# Reading a nanobody interface, substitution by substitution

The starting design is a 123-residue nanobody set against a FISUMP domain-containing protein from Chryseobacterium. All structures and binding outcomes here come from computer prediction, and none has been measured experimentally.

Target sequence: MATPYTPATAISGWSTERAADKAWNNGTEAAPFKTINDPCPSGFRIPTRNEWAAFTQASTVTNIGIWATTKSDGASNFSAAKRFINNKNIITLPAAGRHSSGTGALDSRGYGASYWSSTEFSGTNSYNLTFTEEGAIYPAYDFNRAVGMSVRCISE

Starting nanobody: QVQLQESGGGLVQAGSSLRLACAATGSIEEPNVFGWYRQAPGKQRGMVAIIFKDQVSFYADSVKGRFTISRDNAKNTVYLQMNSLKPEDTATYYCHAVYQDDDEGDYHLKTYWGQGTQVTVSS

Here is the predicted structure of the unmutated complex.
């Protein structure tokens, strides 16, 4: 196993111990196939990048709660979320922040959100849905798989 | 600083085709997303098509089957092939590019808009 250091400092040498390709989805974007490694409960799976993209394009979005203005407000802010409205469906995604790859420490709760997709971008990065209060809602952010991000499960 | 330059607009008859192009200059990095948006007078700017680095694309319902977005990552250029044009397609068309901020580990995106190119479709 790799030595304990942050992905940014180790990218060139030993970062190859990231999660294996297709760890959560052993199918395709169009025909996803949940693996045993997918963290969602039985009958549910992590959305693909294309599913996040279709979801965000189809939704009207409002902010709820009081959002932090800086990333340093980690663990204390549980009120901030975006509400996505698609026809009569309402889905709320909290600004849950993320966990540092090195320490596992919670970062940016109430300031931003990142939600994994099951779609890999490269050998080191996977796609995720990322947003802040006033920033773009971006379903195709790619980031290092070692980072802890929120998961939102959908029916298989 | 990234700049987006559109070209290819014009006045055409209904049923004609046009191809829009937009080159991104000022950065060697490819945009994470290219898009085409349009705005007719008195209406809000709306998405026409977007395309990701992996070439997967999404379209507004009103243009599906008639328009094709494509990107040439080596040239940092996005295209919109517009076939079977209708008077309803008359609008100013804007190129859009989204760059992911590199490593604040972060939620920041850099977004850019072109100046717009006019497409007018006469009946």
């Amino acid at each position: 196993m790799a030595t304990p250091y942050t992905p940014a400092t180790a990218i060139s040498g030993w970062s190859t111990e990231r999660a294996a390709d297709k760890a959560w989805n052993n199918g395709t974007e169009a025909a996803p196939f949940k693996t045993i490694n997918d963290p969602c409960p039985s009958g549910f799976r992590i959305p693909t990048r294309n599913e996040w993209a279709a979801f965000t394009q189809a939704s009207t979005v409002t902010n709820i709660g009081i959002w932090a203005t800086t990333k340093s407000d980690g663990a204390s802010n549980f009120s901030a979320a975006k509400r996505f409205i698609n026809n009569k469906n309402i889905i709320t995604l909290p600004a849950a922040g993320r966990h540092s790859s090195g320490t596992g420490a919670l970062d940016s709760r109430g300031y931003g959100a990142s939600y994994w997709s099951s779609t890999e971008f490269s050998g080191t990065n996977s796609y995720n849905l990322t947003f802040t209060e006033e920033g773009a809602i971006y379903p195709a952010y790619d980031f290092n798989r070692a980072v802890g991000m929120s998961v939102r499960c959908i029916s298989e | 600083q990234v700049q987006l330059q559109e070209s290819g607009g014009g006045l055409v008859q209904a049923g004609s085709s046009l191809r829009l192009a937009c080159a991104a200059t000022g950065s060697i990095e490819e945009p994470n997303v290219f898009g085409w948006y349009r705005q007719a007078p008195g209406k809000q700017r709306g998405m026409v098509a977007i395309i990701f680095k992996d070439q997967v694309s999404f379209y507004a319902d009103s243009v599906k089957g008639r328009f094709t977005i494509s990107r040439d990552n080596a040239k940092n250029t996005v295209y919109l092939q517009m076939n079977s044009l209708k008077p309803e397609d008359t609008a100013t068309y804007y190129c859009h590019a989204v760059y992911q901020d590199d490593d604040e580990g972060d939620y920041h995106l850099k977004t850019y808009w072109g100046q717009g190119t006019q497409v007018t479709v006469s009946s």

Numbering runs sequentially along each chain, without an antibody numbering scheme. Substitutions are always in the binder.

All three binding loops meet the target. In CDR1, Asn32 hydrogen-bonds to target Asp142 and Val33 lies against target Tyr138. In CDR2, Phe52 and Phe58 rest on the target helix around Ala53, while Asp54 forms a salt bridge with target Arg49. In CDR3, Gln100 and Leu109 flank target Tyr141, Asp106 pairs with target Lys71, and Tyr107 covers a target patch of Arg98, Ser108, Tyr111, Gly112, Ala113, Thr130 and Thr132. This design is the current lead at the outset.

## Mutant 1

Q: What does p.Gly105Asn + p.Tyr107Gln, both in CDR3, do to the starting design?

A: It is predicted to weaken binding greatly, and is dropped. Gly105 only grazed the target, whereas Tyr107 covered the broad patch around target Ala113. The mutant has no reliable placement, so its contacts are unknown. Losing the ring is a plausible cause, though replacing glycine may also restrict the loop.

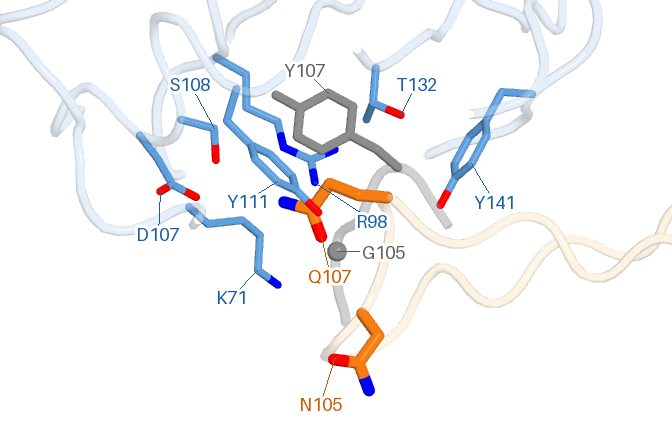
Here p.Gly105Asn + p.Tyr107Gln is overlaid on the earlier pose near target Arg98, Ser108 and Tyr111, with old side chains gray, new ones orange and target residues blue. Dashes in these pictures mark polar contacts in a single prediction; the text goes by what most predictions agree on, which may be fewer bonds.

## Mutant 2

Q: How does p.Lys53Arg + p.Asp54Ser in CDR2 fare?

A: The pair is predicted to strengthen binding and becomes the current lead. Lys53 lay against target Phe121; Arg53 forms a salt bridge with target Asp142. Ser54 gives up aspartate's bridge to target Arg49 and settles against Phe121. The pose also shifts, bringing binder Asn32 and Val33 onto target Tyr141, so the gain may reflect reseating as well as the new charge pair.

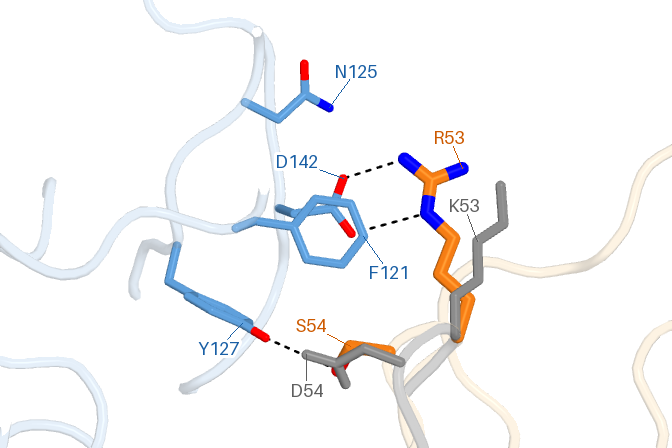
The old binder is overlaid on the new pose to show p.Lys53Arg + p.Asp54Ser near target Phe121, Tyr127 and Asp142.

## Mutant 3

Q: What follows from p.Ile50Leu + p.Phe58His, also in CDR2?

A: Predicted binding weakens, so the current lead stays. Leu50 reaches target Tyr138, where isoleucine only brushed its neighbors. His58 hydrogen-bonds to target Gln57 but abandons phenylalanine's contacts with target Ala53, Pro139 and Ala140. A polar bond may be poor compensation for that nonpolar surface.

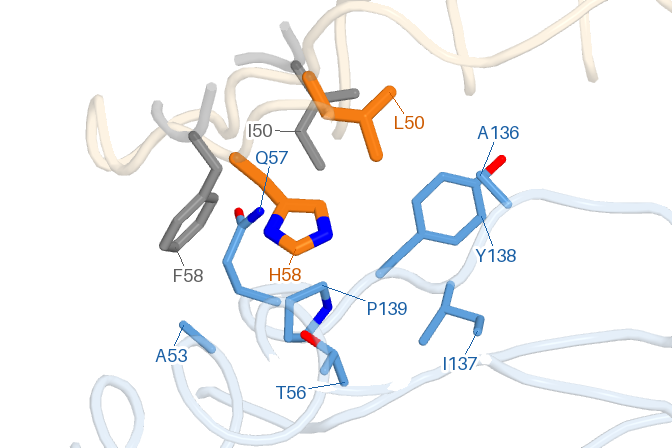
This view shows p.Ile50Leu + p.Phe58His with target Ala53, Gln57, Tyr138 and Pro139.

## Mutant 4

Q: What is the effect of p.Gln100Asp + p.His108Phe in CDR3?

A: This mutant is predicted to strengthen binding and takes over as the current lead. Asp100 keeps glutamine's contact with target Phe143 and adds a hydrogen bond to target Tyr141. His108 touched target Lys71 and bonded to target Asp107; Phe108 loses that bond but spreads across the patch originally held by binder Tyr107. A nonpolar ring probably suits this surface, although either substitution could contribute.

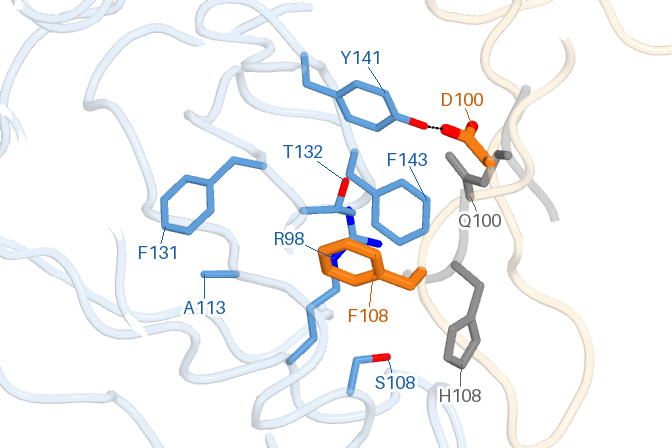
Target Arg98, Ala113, Tyr141 and Phe143 appear around p.Gln100Asp + p.His108Phe.

## Mutant 5

Q: How does p.Asn32Ser + p.Ser54Asn, spanning CDR1 and CDR2, compare?

A: A large weakening of binding is predicted, and neither substitution is kept. Ser32 trades asparagine's hydrogen bond with the target Asp142 backbone for one with target Tyr141. Asn54 still touches target Phe121 and bonds to target Tyr127, but no longer nestles against that ring as serine did. These modest changes do not readily explain so large a drop.

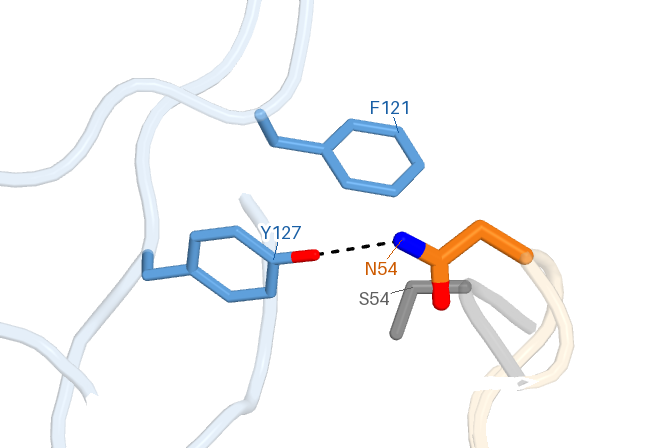
The p.Ser54Asn substitution is drawn beside target Phe121 and Tyr127.

## Mutant 6

Q: What happens with p.Asn32Val in CDR1 + p.Tyr99Phe in CDR3?

A: The model has this pair weakening binding, leaving the current lead in place. Val32 stays against target Tyr141, but its nonpolar side chain cannot replace asparagine's bond to the target Asp142 backbone. Position 99 skims Tyr141 with either ring. The missing bond may matter, but so may the lost tyrosine hydroxyl.

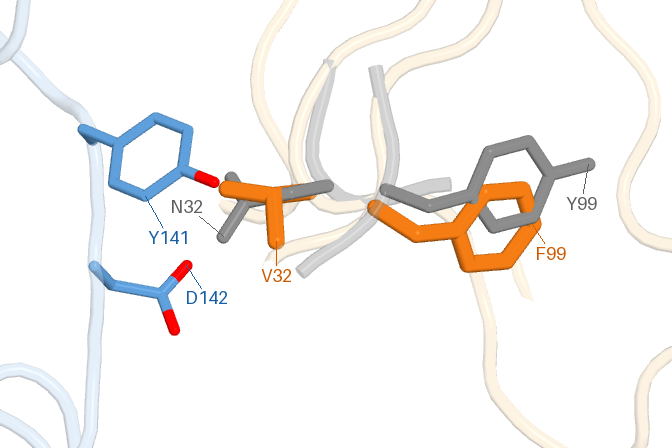
Shown here is p.Asn32Val + p.Tyr99Phe near target Tyr141 and Asp142.

## Mutant 7

Q: Where does p.Asp100Ile + p.Tyr107Trp in CDR3 leave the design?

A: Binding is predicted to weaken sharply, and the mutant is discarded. No dependable pose emerges. Isoleucine cannot make Asp100's side-chain hydrogen bond to target Tyr141. Tyr107 has no stable target contact in the current lead, and a bulkier tryptophan might disturb the loop beside binder Phe108.

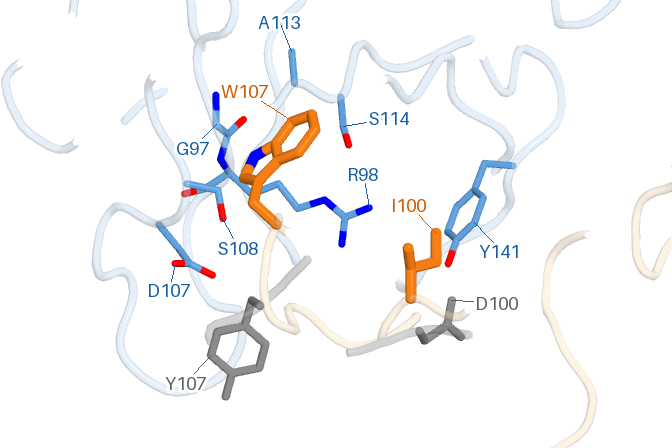
Overlaid on the earlier pose, p.Asp100Ile + p.Tyr107Trp is shown with target Arg98, Ser108, Ala113 and Tyr141.

## Mutant 8

Q: What comes of p.Val56Met in CDR2 + p.Tyr107Thr in CDR3?

A: Predicted binding strengthens, making this the current lead. Valine scarcely reached target Arg49, whereas the longer, flexible Met56 lies against it. Thr107 lightly touches target Lys71, and binder Ile50 gains contact with target Tyr138, though some contacts elsewhere lapse. Unlike in mutant 1, Phe108 now covers the patch, which probably makes the tyrosine dispensable.

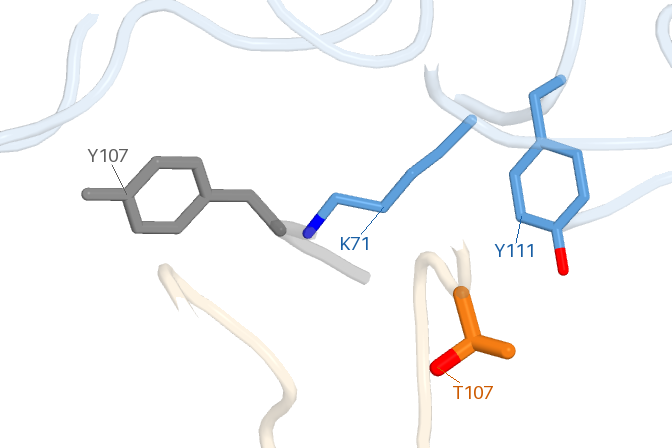
With the old binder overlaid on the new pose, p.Tyr107Thr appears near target Lys71 and Tyr111.

## Mutant 9

Q: How does the design respond to p.Asp100Leu + p.Phe108Arg in CDR3?

A: The prediction is for much weaker binding, so both are set aside. Leu100 keeps target Phe143 but loses target Tyr141 and its hydrogen bond. Arg108 leaves the broad patch to touch target Lys71 and form a salt bridge with target Asp107. That charge pair apparently cannot offset the combined losses.

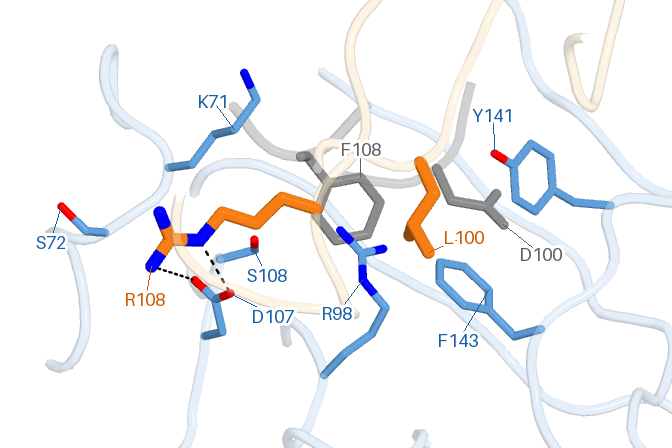
The close-up places p.Asp100Leu + p.Phe108Arg among target Lys71, Asp107, Tyr141 and Phe143.

## Mutant 10

Q: What does p.Ser54Asn in CDR2 + p.Gly105His in CDR3 do?

A: It is predicted to weaken binding and is not kept. Asn54 hydrogen-bonds to target Tyr127 but loses serine's close fit against both that ring and target Phe121. Position 105 has no lasting target contact either way. A small residue may fit best at 54, though histidine could affect loop shape.

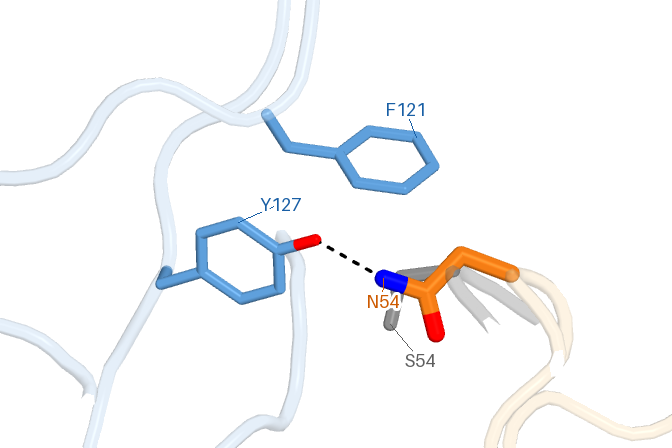
Target Phe121 and Tyr127 are shown with p.Ser54Asn.

## Mutant 11

Q: What is the outcome of p.Ser54Leu in CDR2 + p.Tyr99Ile in CDR3?

A: Weaker binding is predicted, and the current lead stands. Leu54 retains target Phe121 but loses target Tyr127, while Ile99, like tyrosine, only grazes target Tyr141. Both leucine and asparagine outsize serine, suggesting limited room at 54, but the change at 99 may share responsibility.

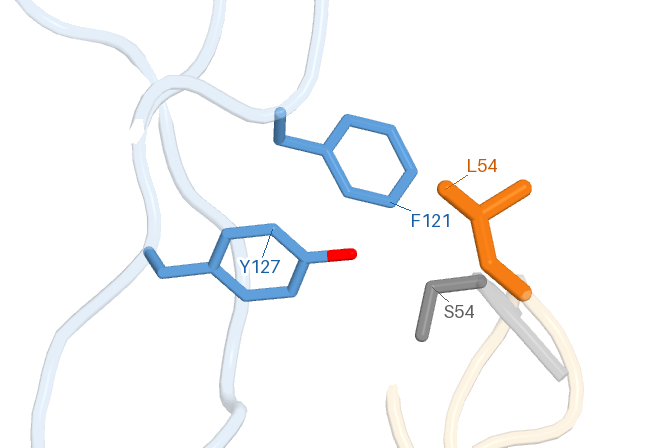
This close-up shows p.Ser54Leu next to target Phe121 and Tyr127.

## Mutant 12

Q: How does p.Asn32His + p.Phe34Met in CDR1 turn out?

A: The pair weakens predicted binding and is dropped. His32 preserves the contact with target Tyr141 and the bond to the target Asp142 backbone. Neither residue at 34 steadily touches the target, and binder Ile50 loses target Tyr138. The local contacts offer little explanation; Phe34 may support the loop from within.

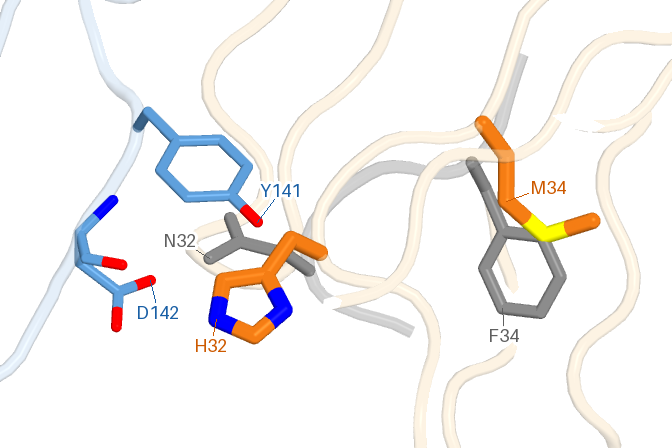
Here p.Asn32His + p.Phe34Met is seen with target Tyr141 and Asp142.

## Mutant 13

Q: What results from p.Asn32Thr in CDR1 + p.Thr107Asp in CDR3?

A: Predicted binding is essentially unchanged, and the current lead is retained. Thr32 stays against target Tyr141 without bonding to the target Asp142 backbone, and Asp107 brushes target Lys71 as threonine did. The bond from 32 therefore seems replaceable, perhaps offset by a new salt bridge between binder Asp100 and target Arg98.

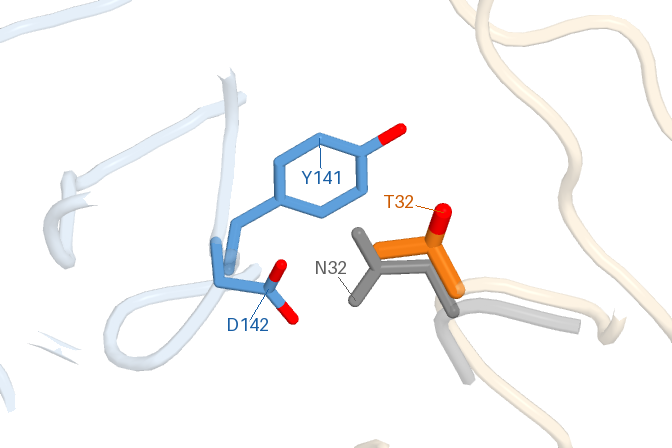
The p.Asn32Thr substitution appears beside target Tyr141 and Asp142.

## Mutant 14

Q: What effect has p.Asp101Glu + p.Asp102Gln in CDR3?

A: Binding is predicted to weaken, so neither carries forward. Glu101 loses aspartate's faint contact with target Lys71, and Gln102 remains marginal near target Phe143. Binder Asp100 bridges to target Arg98 here too, so that bridge is no guarantee of improvement. These peripheral contacts leave the decline unexplained.

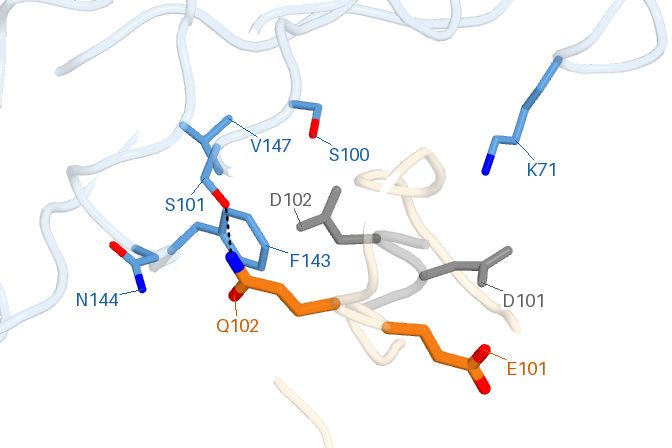
Target Lys71, Phe143 and Asn144 are drawn around p.Asp101Glu + p.Asp102Gln.

## Mutant 15

Q: How does p.Phe52Leu in CDR2 + p.Leu109Ile in CDR3 perform?

A: This combination is expected to weaken binding and is rejected. Phe52 met target Tyr138, Ala140 and Tyr141; leucine keeps only Ala140. Ile109 retains target Thr130 and Tyr141, adding target Thr132, Tyr138 and a backbone hydrogen bond to target Lys71. The lost aromatic contacts may outweigh these additions.

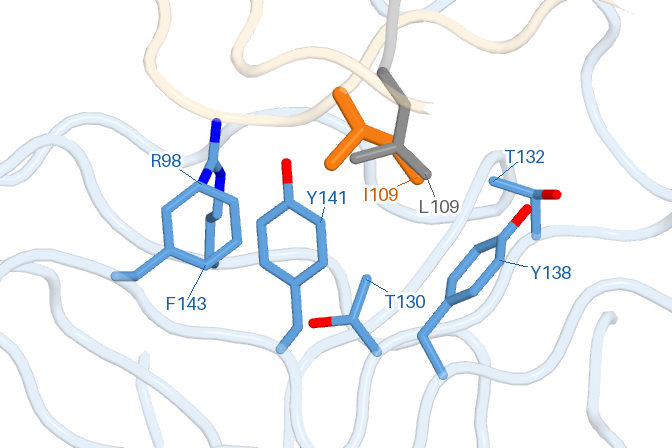
The view shows p.Leu109Ile with target Thr130, Thr132, Tyr138 and Tyr141.

## Mutant 16

Q: And what of p.Phe52Leu in CDR2 + p.Asp100Asn in CDR3?

A: A steep weakening of binding is predicted, and the current lead holds. Leu52 again loses both target tyrosines. Asn100 keeps aspartate's contacts and adds hydrogen bonds involving target Tyr141 and Asp142. Since the drop exceeds mutant 15's, the negative charge at 100 may matter, though the differing residues at 109 cloud the comparison.

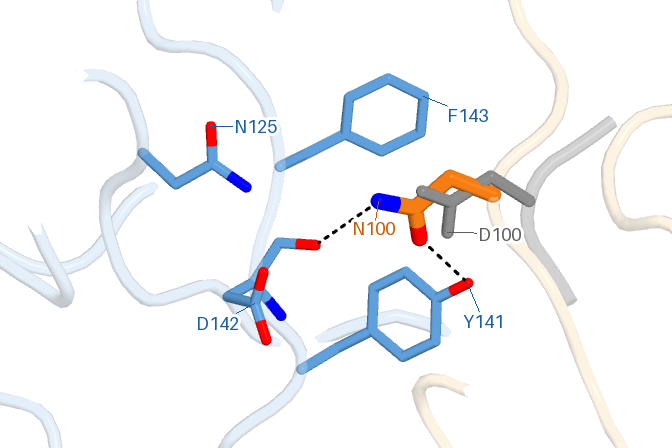
Here p.Asp100Asn is drawn with target Tyr141, Asp142 and Phe143.

## Mutant 17

Q: What does p.Asn32Ala + p.Val33Leu in CDR1 bring?

A: It is predicted to weaken binding considerably and is discarded. Ala32 still touches target Tyr141 but loses the bond to the target Asp142 backbone, a loss mutant 13 tolerated. Leu33 meets target Tyr138 and Tyr141 as valine did, while binder Ile50 loses Tyr138. Crowding by leucine is possible, but the contacts do not settle the cause.

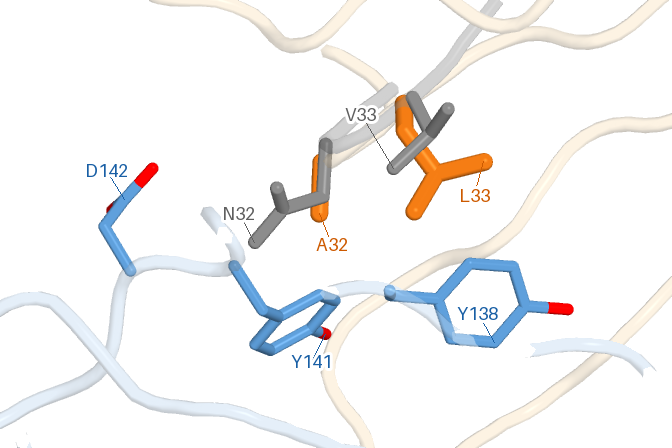
Target Tyr138, Tyr141 and Asp142 accompany p.Asn32Ala + p.Val33Leu.

## Mutant 18

Q: How does p.Phe52Leu + p.Phe58Trp in CDR2 compare with the current lead?

A: Predicted binding weakens greatly, and neither substitution is adopted. Leu52 keeps target Tyr138 and Ala140 but loses target Tyr141. Phe58 rested against target Ala53, Gln57 and Pro139, whereas Trp58 merely skims Ala53. The larger ring seems to fit poorly, probably compounding the loss at 52.

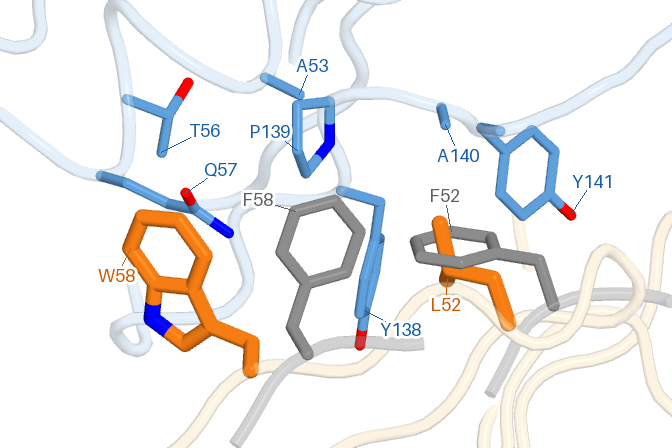
This view shows p.Phe52Leu + p.Phe58Trp near target Ala53, Gln57, Pro139 and Tyr141.

## The resulting design

The best design overall is mutant 8, carrying p.Lys53Arg + p.Asp54Ser + p.Val56Met + p.Gln100Asp + p.Tyr107Thr + p.His108Phe. It is predicted to bind far more strongly than the starting design, with moderate confidence in the modelled interface.

Final nanobody: QVQLQESGGGLVQAGSSLRLACAATGSIEEPNVFGWYRQAPGKQRGMVAIIFRSQMSFYADSVKGRFTISRDNAKNTVYLQMNSLKPEDTATYYCHAVYDDDDEGDTFLKTYWGQGTQVTVSS

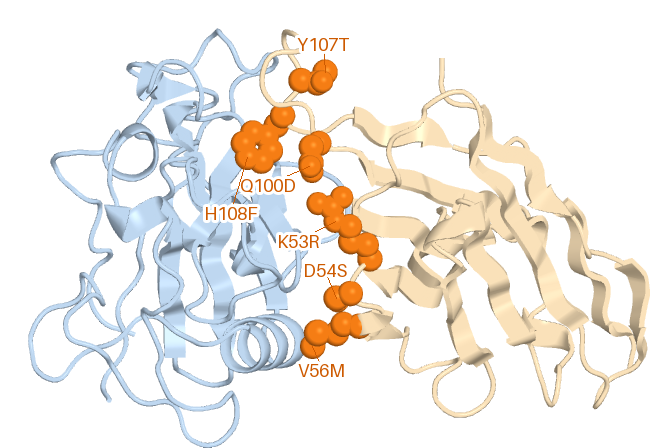
The whole final complex shows the target in pale blue, the binder in pale orange and side chains differing from the start as orange spheres.

## What this target wants

Every substitution is tested with a partner, so individual preferences remain inferences. The predictions favor covering the target's Tyr138 to Phe143 stretch, with binder Val33, Ile50, Phe52, Val98 and Leu109 supplying nonpolar contact. They also favor a ring over the patch around target Ala113, provided by Phe108, with a small polar residue sufficient at 107.

In CDR2, they favor Arg53 pairing with target Asp142, a small Ser54 against target Phe121 and Tyr127, a long Met56 reaching target Arg49, and Phe58 beside the helix. Aspartate is preferred at binder position 100, next to target Tyr141, and asparagine or threonine serves at 32.

The predictions argue against leucine at 52, larger residues at 54, histidine or tryptophan at 58, uncharged replacements for Asp100, and arginine at 108. They also discourage trading broad nonpolar contact for an extra hydrogen bond or salt bridge.